# A nanobody against a Bacteroidota transposase

The target is a transposase from Bacteroidota, possibly a single domain of it: MIGSNTRVCIYPKDVQRITGKTYRQARLYLNKVKDNLNKEPHQLISIEEFCGYSGLQMEHVLRCIVG

The starting nanobody, numbered sequentially along its chain: QVQLQESGGGLVQAGGSLRLSCAASGNIDSNSKMGWYRQAPGKERELVASISSVGYTKYADSVKGRFTISRDNAKNTVYLQMNSLKPEDTAVYYCAALEPPRDINPGPSDSEYNYWGQGTQVTVSS

Backbone model:
Amino acid sequence: MIGSNTRVCIYPKDVQRITGKTYRQARLYLNKVKDNLNKEPHQLISIEEFCGYSGLQMEHVLRCIVG
Amino acid sequence: QVQLQESGGGLVQAGGSLRLSCAASGNIDSNSKMGWYRQAPGKERELVASISSVGYTKYADSVKGRFTISRDNAKNTVYLQMNSLKPEDTAVYYCAALEPPRDINPGPSDSEYNYWGQGTQVTVSS
């Protein structure tokens, strides 16, 4: 269950919360994910895409997604 | 441990077509981006086309509308259909693969493809 929120996209603040890295490092990581997906920097990354590319389990990532 | 093998290159007349194939072997990550680069004599290697694991494509401006990249994930194979070939397309064509960024701390280069094939010559005569 995805707790009380229905968010489908992941943002740098989420990655920062998940990894403990700085906001800049989190943003740079998401840019790498976008590049691997052939996305432009302004396009969004889904939680599913992030899990598939980071290798993190959906269940673990979803516990860190708040708001 | 991942090996990329190109095939399908050769000599063709201007206006003709070729289809390149690149088969990946070994333990390639199914989420890898794959692509084609080319290098003409005296020039730098340049991106021709790339395709993400979910099918999102990019093309160099010089090949848009003429070249089509596709992939068969079940066969770990990427294809480049090259139509309306011009002498300027003459180059060695290289297959490349970029594994997904699984380490939050980047390796040597995030923009550098991890694996490269040996290349296949495409020659377009006028």

All structures and binding outcomes here are computed predictions, not laboratory measurements.

## CDR2 and the CDR3 loop

Problem: How does the starting binder fare with S52Y+Y56G in CDR2?

Solution: Predicted binding is greatly reduced, and the start remains the running best. Binder S52 lay against target L37, and binder Y56 against target L37 and K39. The variant has no reliable placement. Tyrosine may crowd position 52 while glycine removes the side chain at 56, but their effects cannot be separated.

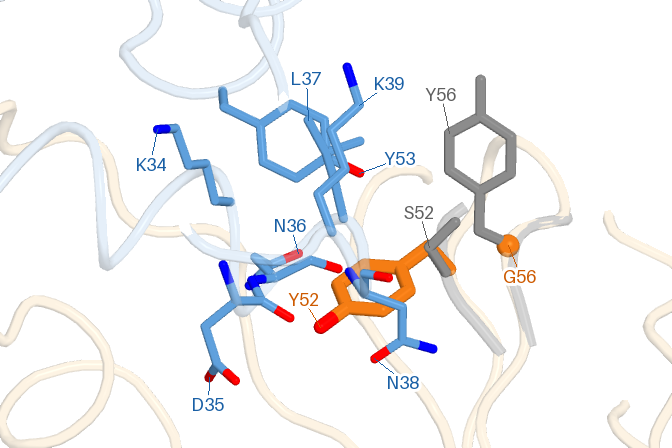
S52Y+Y56G laid onto the earlier pose near target L37, N38 and K39, with old side chains gray, new ones orange and target residues blue. Dashes in these pictures mark polar contacts in a single prediction; the description keeps to bonds found in a majority of the models.

Problem: What does Y56F+P101L do to the binder?

Solution: Predicted binding is essentially unchanged, so neither swap is kept. Binder F56 retains the backbone hydrogen bond to target N38 but leaves L37 and K39. In CDR3, binder L101 still touches target Y29 and exchanges K32, V33 and N36 for Y53. The new contacts may offset the lost ones.

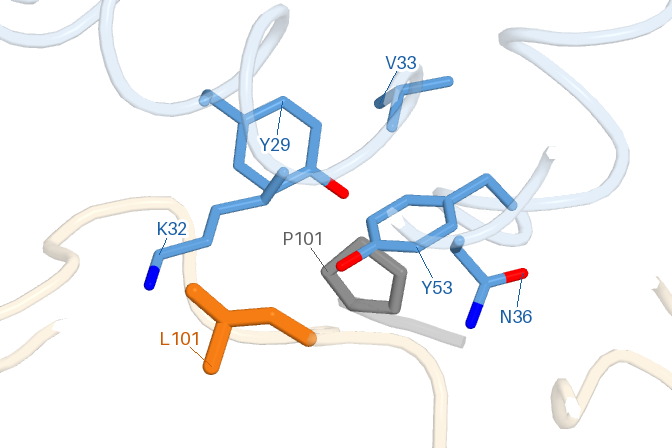
P101L with target Y29, K32, V33, N36 and Y53.

Problem: The binder takes I51Y in CDR2 and R102N in CDR3. What follows?

Solution: The calculation strongly disfavors the pair. Binder I51 only grazed target N38, while binder R102 hydrogen-bonded to the backbone of target G52. No dependable pose emerges. Asparagine may be too short for that bond, or tyrosine may disturb the binder's own core.

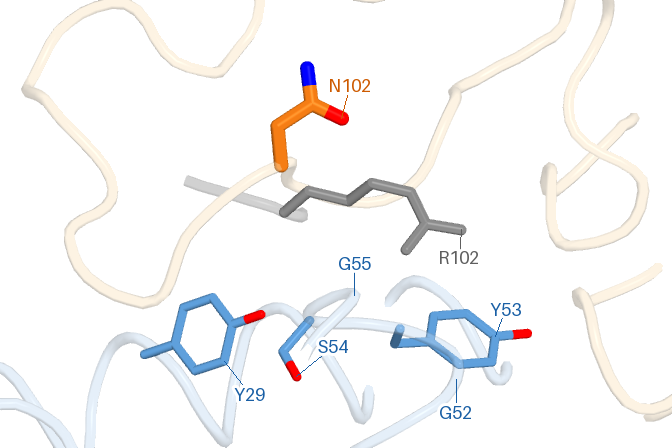
R102N laid onto the earlier pose near target G52, Y53 and S54.

## The CDR3 tip and the CDR2 edge

Problem: How does the binder respond to V54D+Y56H+I104K?

Solution: The calculation is about neutral, and the running best stays. Binder D54 sits near the like charge of target E49, and binder H56 keeps only the backbone bond to target N38. Binder I104 rested on target T19, K21 and Y29, whereas K104 makes a backbone hydrogen bond to K21. These contacts do not explain why the losses cost so little.

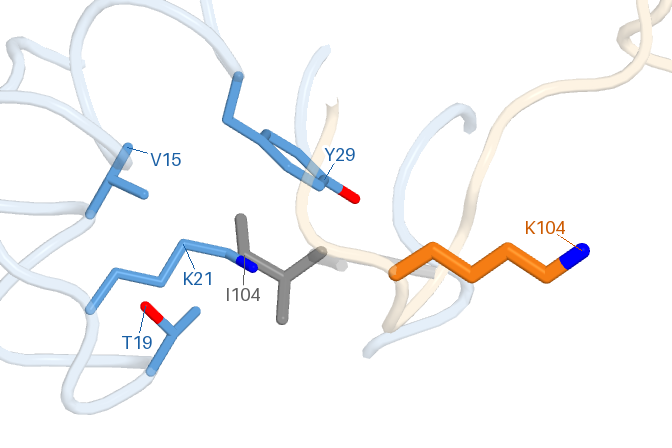
I104K with target V15, T19, K21 and Y29.

Problem: What is expected of R102V+I104S, both in the binder's CDR3?

Solution: This variant is predicted to bind more weakly, and its position on the target is uncertain. Valine cannot supply a side-chain bond to target G52, and serine offers little surface to target T19 and Y29. Shortening both side chains may loosen the loop's hold.

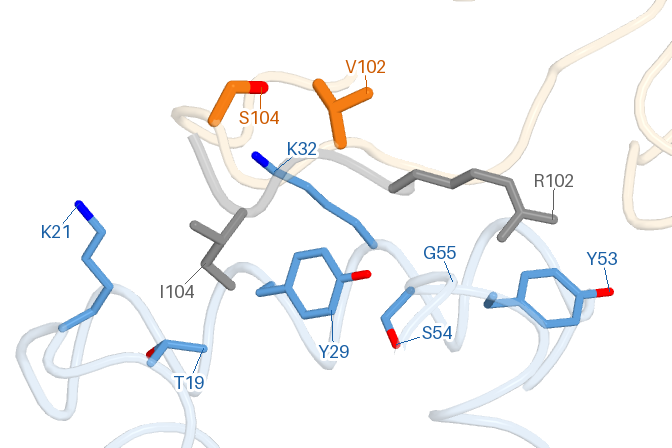
R102V+I104S laid onto the earlier pose near target T19, K21, Y29 and Y53.

Problem: What happens when the binder gets K33N in CDR1 and I104M in CDR3?

Solution: Predicted binding barely moves, and the swaps are dropped. Binder N33 gives up lysine's salt bridge to target D35 but hydrogen-bonds to target N36 and N38. Binder M104 stays on target T19 and Y29 and trades K21 for F50. The salt bridge seems dispensable here, perhaps because polar contacts survive.

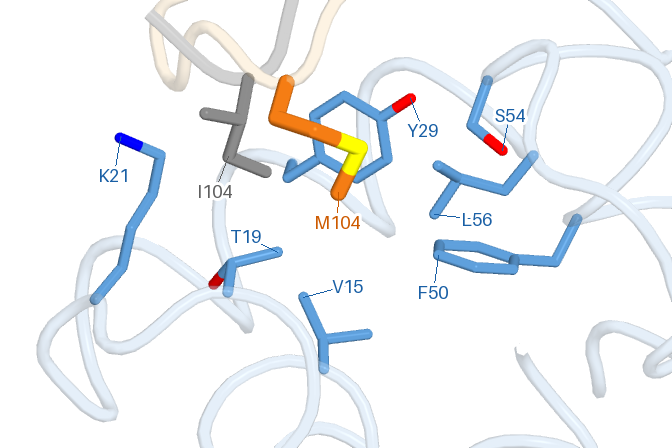
I104M with target T19, K21, Y29 and F50.

Problem: How does the binder do with S50V+P101F?

Solution: The pair is expected to hurt, and no trustworthy pose results. Binder S50 hydrogen-bonded to target N38 through both backbone and side chain, and valine lacks the hydroxyl. Binder P101 nestled among target Y29, K32, V33 and N36, where phenylalanine may fit poorly. Either swap could be responsible.

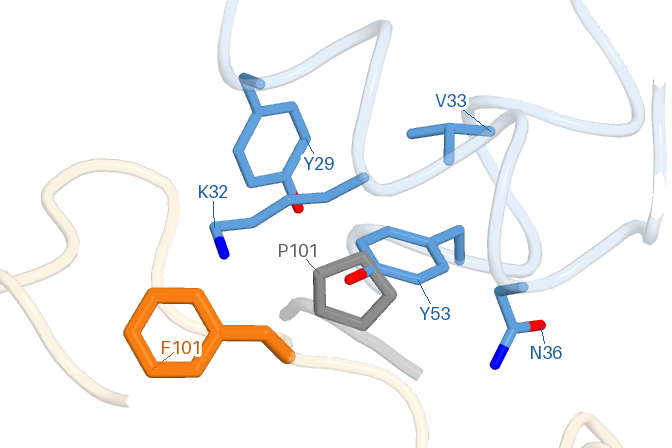
P101F with target Y29, K32, V33 and N36.

Problem: What does V54R+Y56R do in the binder's CDR2?

Solution: Predicted binding is improved, and this variant becomes the running best. Binder R54 leans on target L37, which valine hardly reached. Binder R56 keeps the backbone bond to target N38 and lies along N38 and K39, despite sharing the lysine's charge. Long side chains may cover this edge well, and nearby target E48 and E49 could welcome positive charge.

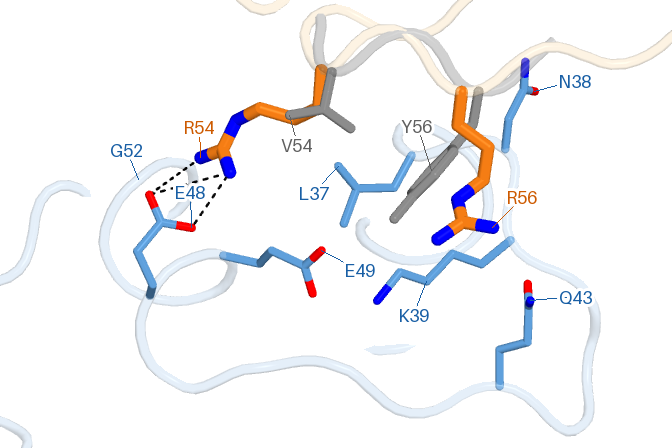
V54R+Y56R with target L37, N38, K39, E48 and E49.

## The face around target Y29 and Y53

Problem: With both arginines in place, what does T57I+R102F do to the binder?

Solution: The calculation disfavors it. Binder position 57 skims target N38 either way. Binder R102 had only marginal contact in the running best, while F102 spreads over target Y29, K32, V33, N36 and Y53. However, binder K58 loses a salt bridge to target E40, and binder L98 a backbone bond to target N36. The added hydrophobic contact may come at the expense of polar ones.

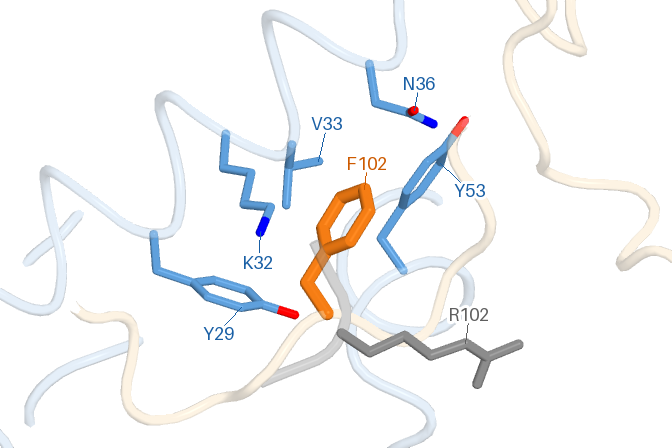
R102F with target Y29, K32, V33, N36 and Y53.

Problem: How does the binder fare with N31D+R54W+S111P, one swap in each CDR?

Solution: It is predicted to bind far more weakly, with no settled pose. Binder N31 only brushed the target, binder S111 had no steady partner, and binder R54 rested on target L37. Tryptophan may fit that edge badly, or proline may distort CDR3, but the cause is unresolved.

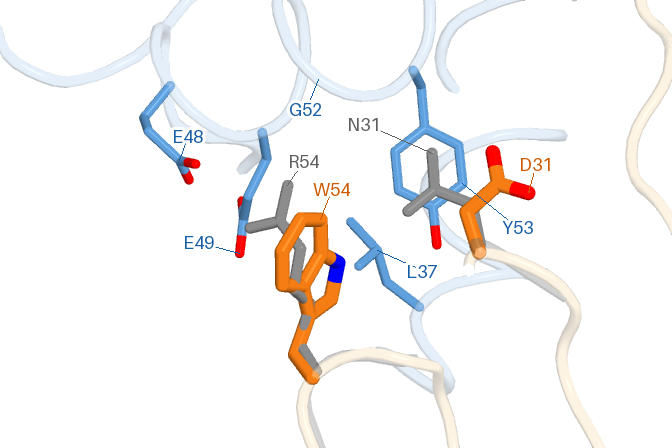
N31D+R54W laid onto the earlier pose near target L37, E48, E49 and Y53.

Problem: What comes of P106V+S111N in the binder's CDR3?

Solution: The calculation favors it, and both swaps join the running best. Neither position touches the target steadily before or after, so contacts do not explain the gain. Replacing proline frees the backbone, which might let the loop settle differently.

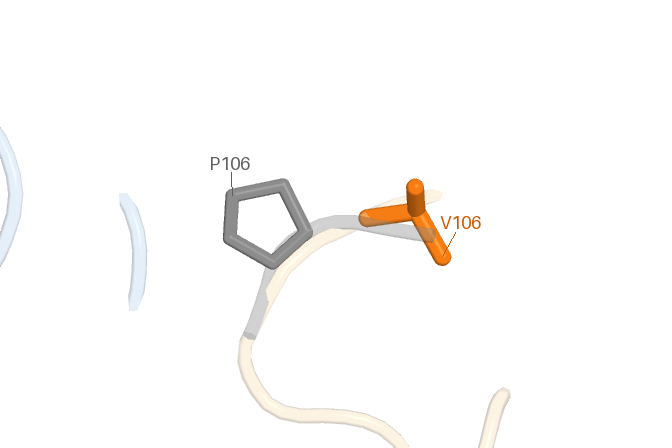
P106V with the old binder laid onto the new pose and no target residue close enough to draw.

## Around target N38 and the neighboring helices

Problem: What does S52I+R56F do to the binder's CDR2?

Solution: Predicted binding falls sharply. Binder I52 still meets target L37. Binder F56 keeps the backbone bond to target N38 and the contact with K39, but no longer lies against N38. Binder K33 loses its salt bridge to target D35, though binder R54 gains one to target E49. Phenylalanine at 56 was tolerated in an earlier variant, which casts suspicion on the larger residue at 52 without proving it responsible.

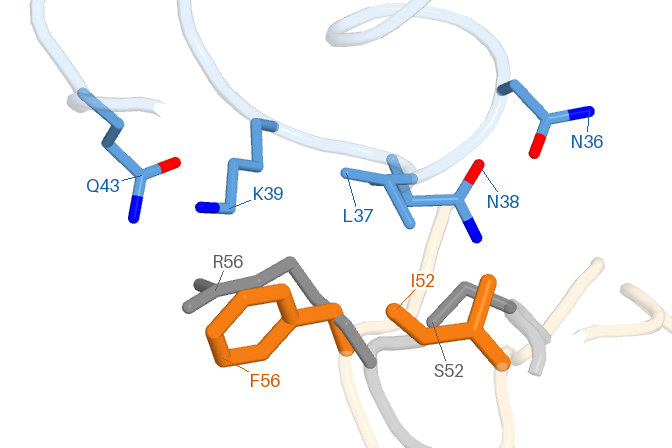
S52I+R56F with target N36, L37, N38 and K39.

Problem: How does the binder respond to K58H+P101D?

Solution: These swaps are expected to hurt badly, and the variant cannot be placed reliably. Binder K58 lay against target N38, and binder P101 now rested on target Y53. Histidine shortens the reach at 58, while aspartate puts a charge against an aromatic ring, a plausibly poor match.

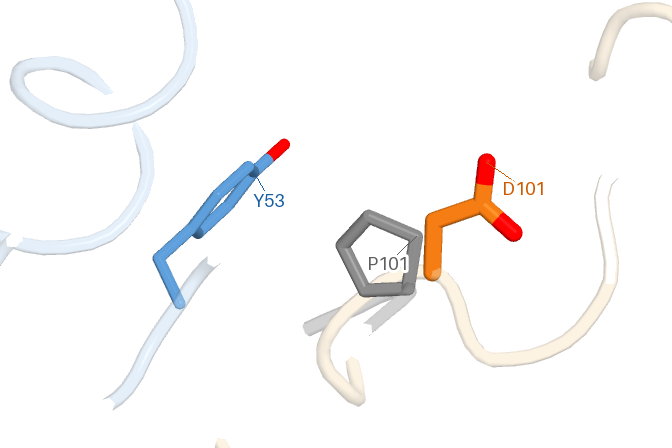
P101D laid onto the earlier pose beside target Y53.

Problem: What happens to the binder with K33L+T57Y+I104M?

Solution: The calculation heavily disfavors this variant and finds no convincing pose. Leucine cannot reproduce the polar contacts of binder K33 with target D35 and N38. Binder T57 was peripheral, and binder I104 lay on target T19 and L56. Methionine at 104 was tolerated earlier, so the other swaps seem likelier causes, although the background has changed.

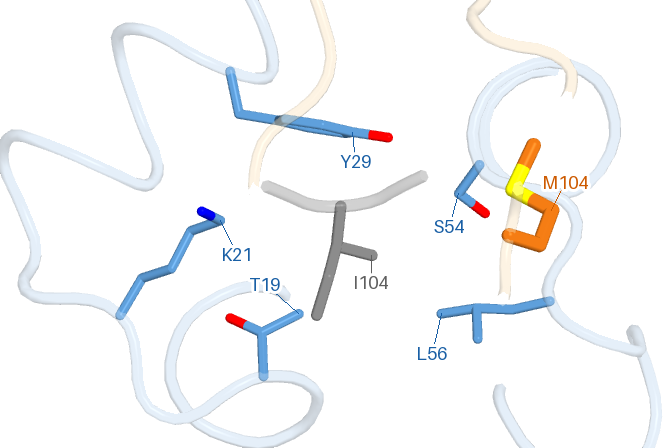
I104M laid onto the earlier pose near target T19, K21, Y29 and L56.

Problem: What is the effect of R56I+T57V on the binder?

Solution: Much weaker binding is predicted. Binder I56 holds on to target N38 but loses K39, and binder V57 remains marginal, as threonine was. The contacts change too little to explain so large a drop. Adjacent branched hydrophobic residues may suit this part of CDR2 poorly.

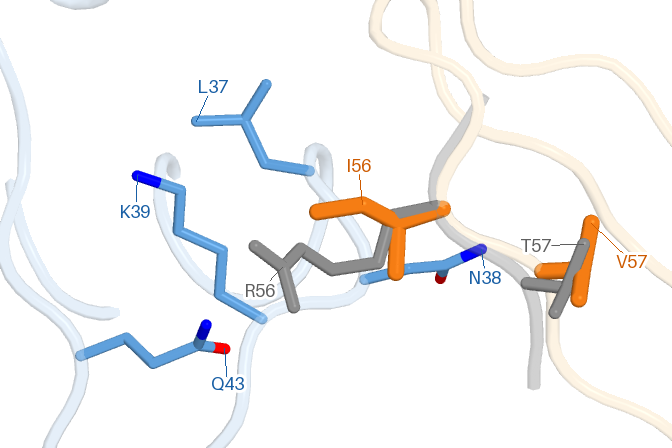
R56I+T57V with target L37, N38, K39 and Q43.

## CDR3 at the target's helix ends, with CDR2 alongside

Problem: How does the binder do with L98V+R102K+G107S in CDR3?

Solution: It is predicted to bind more tightly and becomes the running best. Binder K102 keeps arginine's backbone pairing with target Y53 and its contact with G55, and adds a hydrogen bond to the G52 backbone. Lysine's amine may suit the exposed carbonyls at this helix end. Binder V98 and S107 hardly engage the target, but binder N111 now hydrogen-bonds to target K32 and D35. No single swap can be credited.

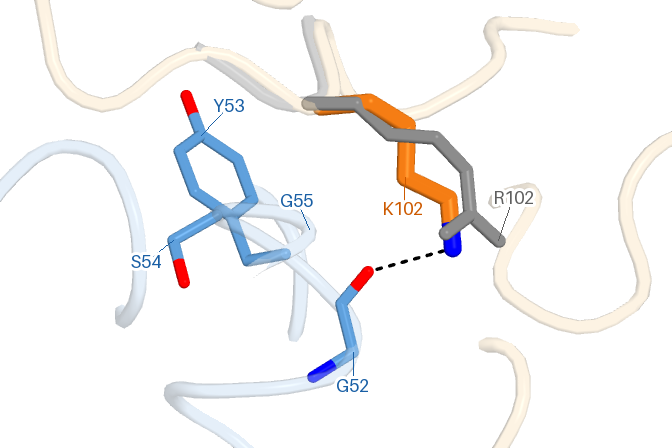
R102K with target G52, Y53, S54 and G55.

Problem: What does S52Y+R54K do to this binder?

Solution: Predicted binding is much reduced, and the pose becomes uncertain. Binder S52 hydrogen-bonded to the backbone of target L37, and binder R54 now formed a salt bridge with target E48. Lysine preserves the charge, so crowding by tyrosine is the likelier cause, in line with the other variants that enlarge position 52.

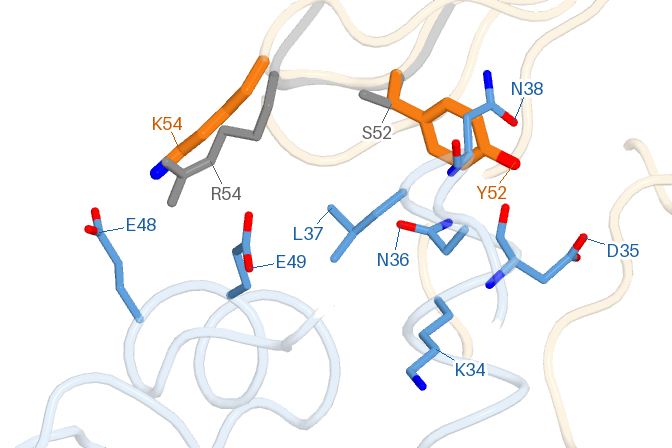
S52Y+R54K laid onto the earlier pose near target L37, N38, E48 and E49.

Problem: The binder takes N105Q+V106L, lengthening both side chains. What results?

Solution: The calculation disfavors this by a wide margin. Binder Q105 reaches target K21 more fully, but binder L106 loses the contacts that valine had by now made with target Y29 and K32. Binder K102 also loses its bonds to target G52 and Y53, suggesting that the loop has shifted.

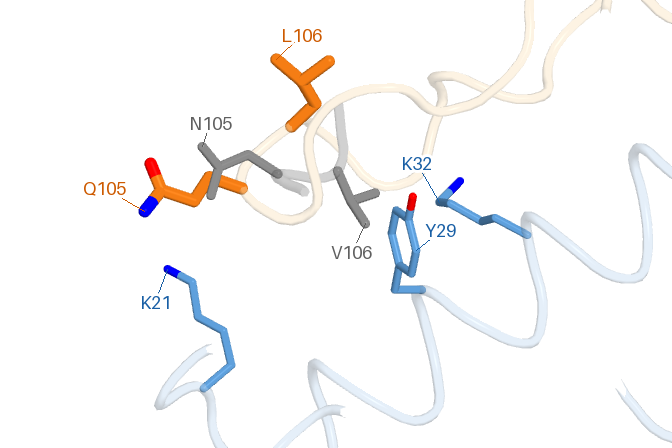
N105Q+V106L with target K21, Y29 and K32.

Problem: How does the binder fare with S53T+I104F+S107F?

Solution: These swaps are expected to hurt considerably and are not kept. Binder T53 and F107 have no steady partners, where the serines made glancing contact. Binder F104 covers target V15, T19, K21 and Y29 but leaves L56. Binder K102 again loses its bonds to target G52 and Y53, so the added bulk may displace CDR3.

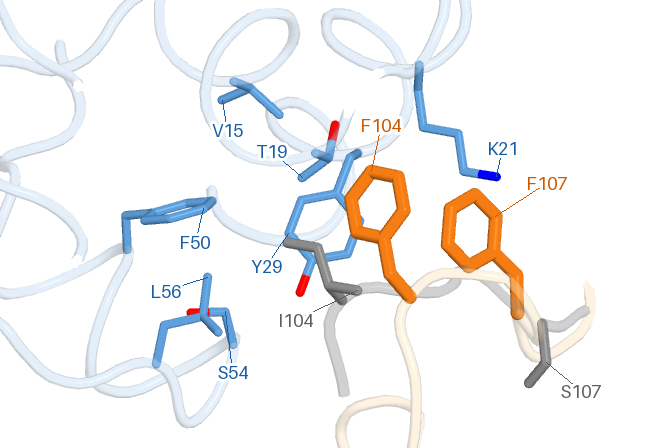
I104F+S107F with target V15, T19, K21, Y29 and L56.

## What this target wants from a binder

The best design overall carries V54R+Y56R+L98V+R102K+P106V+G107S+S111N. It is predicted to bind far more tightly than the start, with moderate confidence in the modelled interface.

Its sequence: QVQLQESGGGLVQAGGSLRLSCAASGNIDSNSKMGWYRQAPGKERELVASISSRGRTKYADSVKGRFTISRDNAKNTVYLQMNSLKPEDTAVYYCAAVEPPKDINVSPSDNEYNYWGQGTQVTVSS

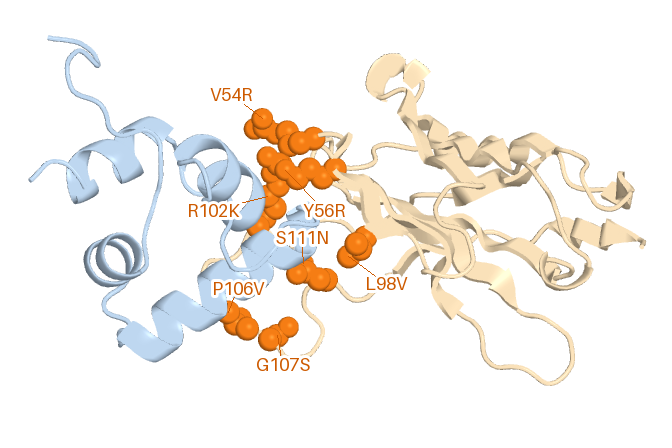
The final complex, with the target pale blue, the binder pale orange and side chains that differ from the start as orange spheres.

Around target D35 to K39, the predictions favor polar binder side chains. Binder K33 and S50 hydrogen-bond to target N38, and the small S52 fits against target L37. Binder R56 and K58 lie along target N38, while binder R54 pairs with target E48.

In CDR3, they favor binder P100 and P101 against target Y53, and a lysine at 102 that bonds to the target's G52 backbone. Binder D103 adds backbone bonds with target Y29 and S54. Modest hydrophobic residues suit the neighboring surface, with binder I104 on target T19 and L56 and binder V106 on target Y29 and K32. The polar binder N111 links target K32, D35 and Y53.

The predictions disfavor variants with larger residues at binder position 52, hydrophobic replacements for binder T57, or phenylalanine in CDR3, as well as those that pull binder K102 from its backbone partners. Because every variant combines swaps, these preferences are inferences from groups of changes.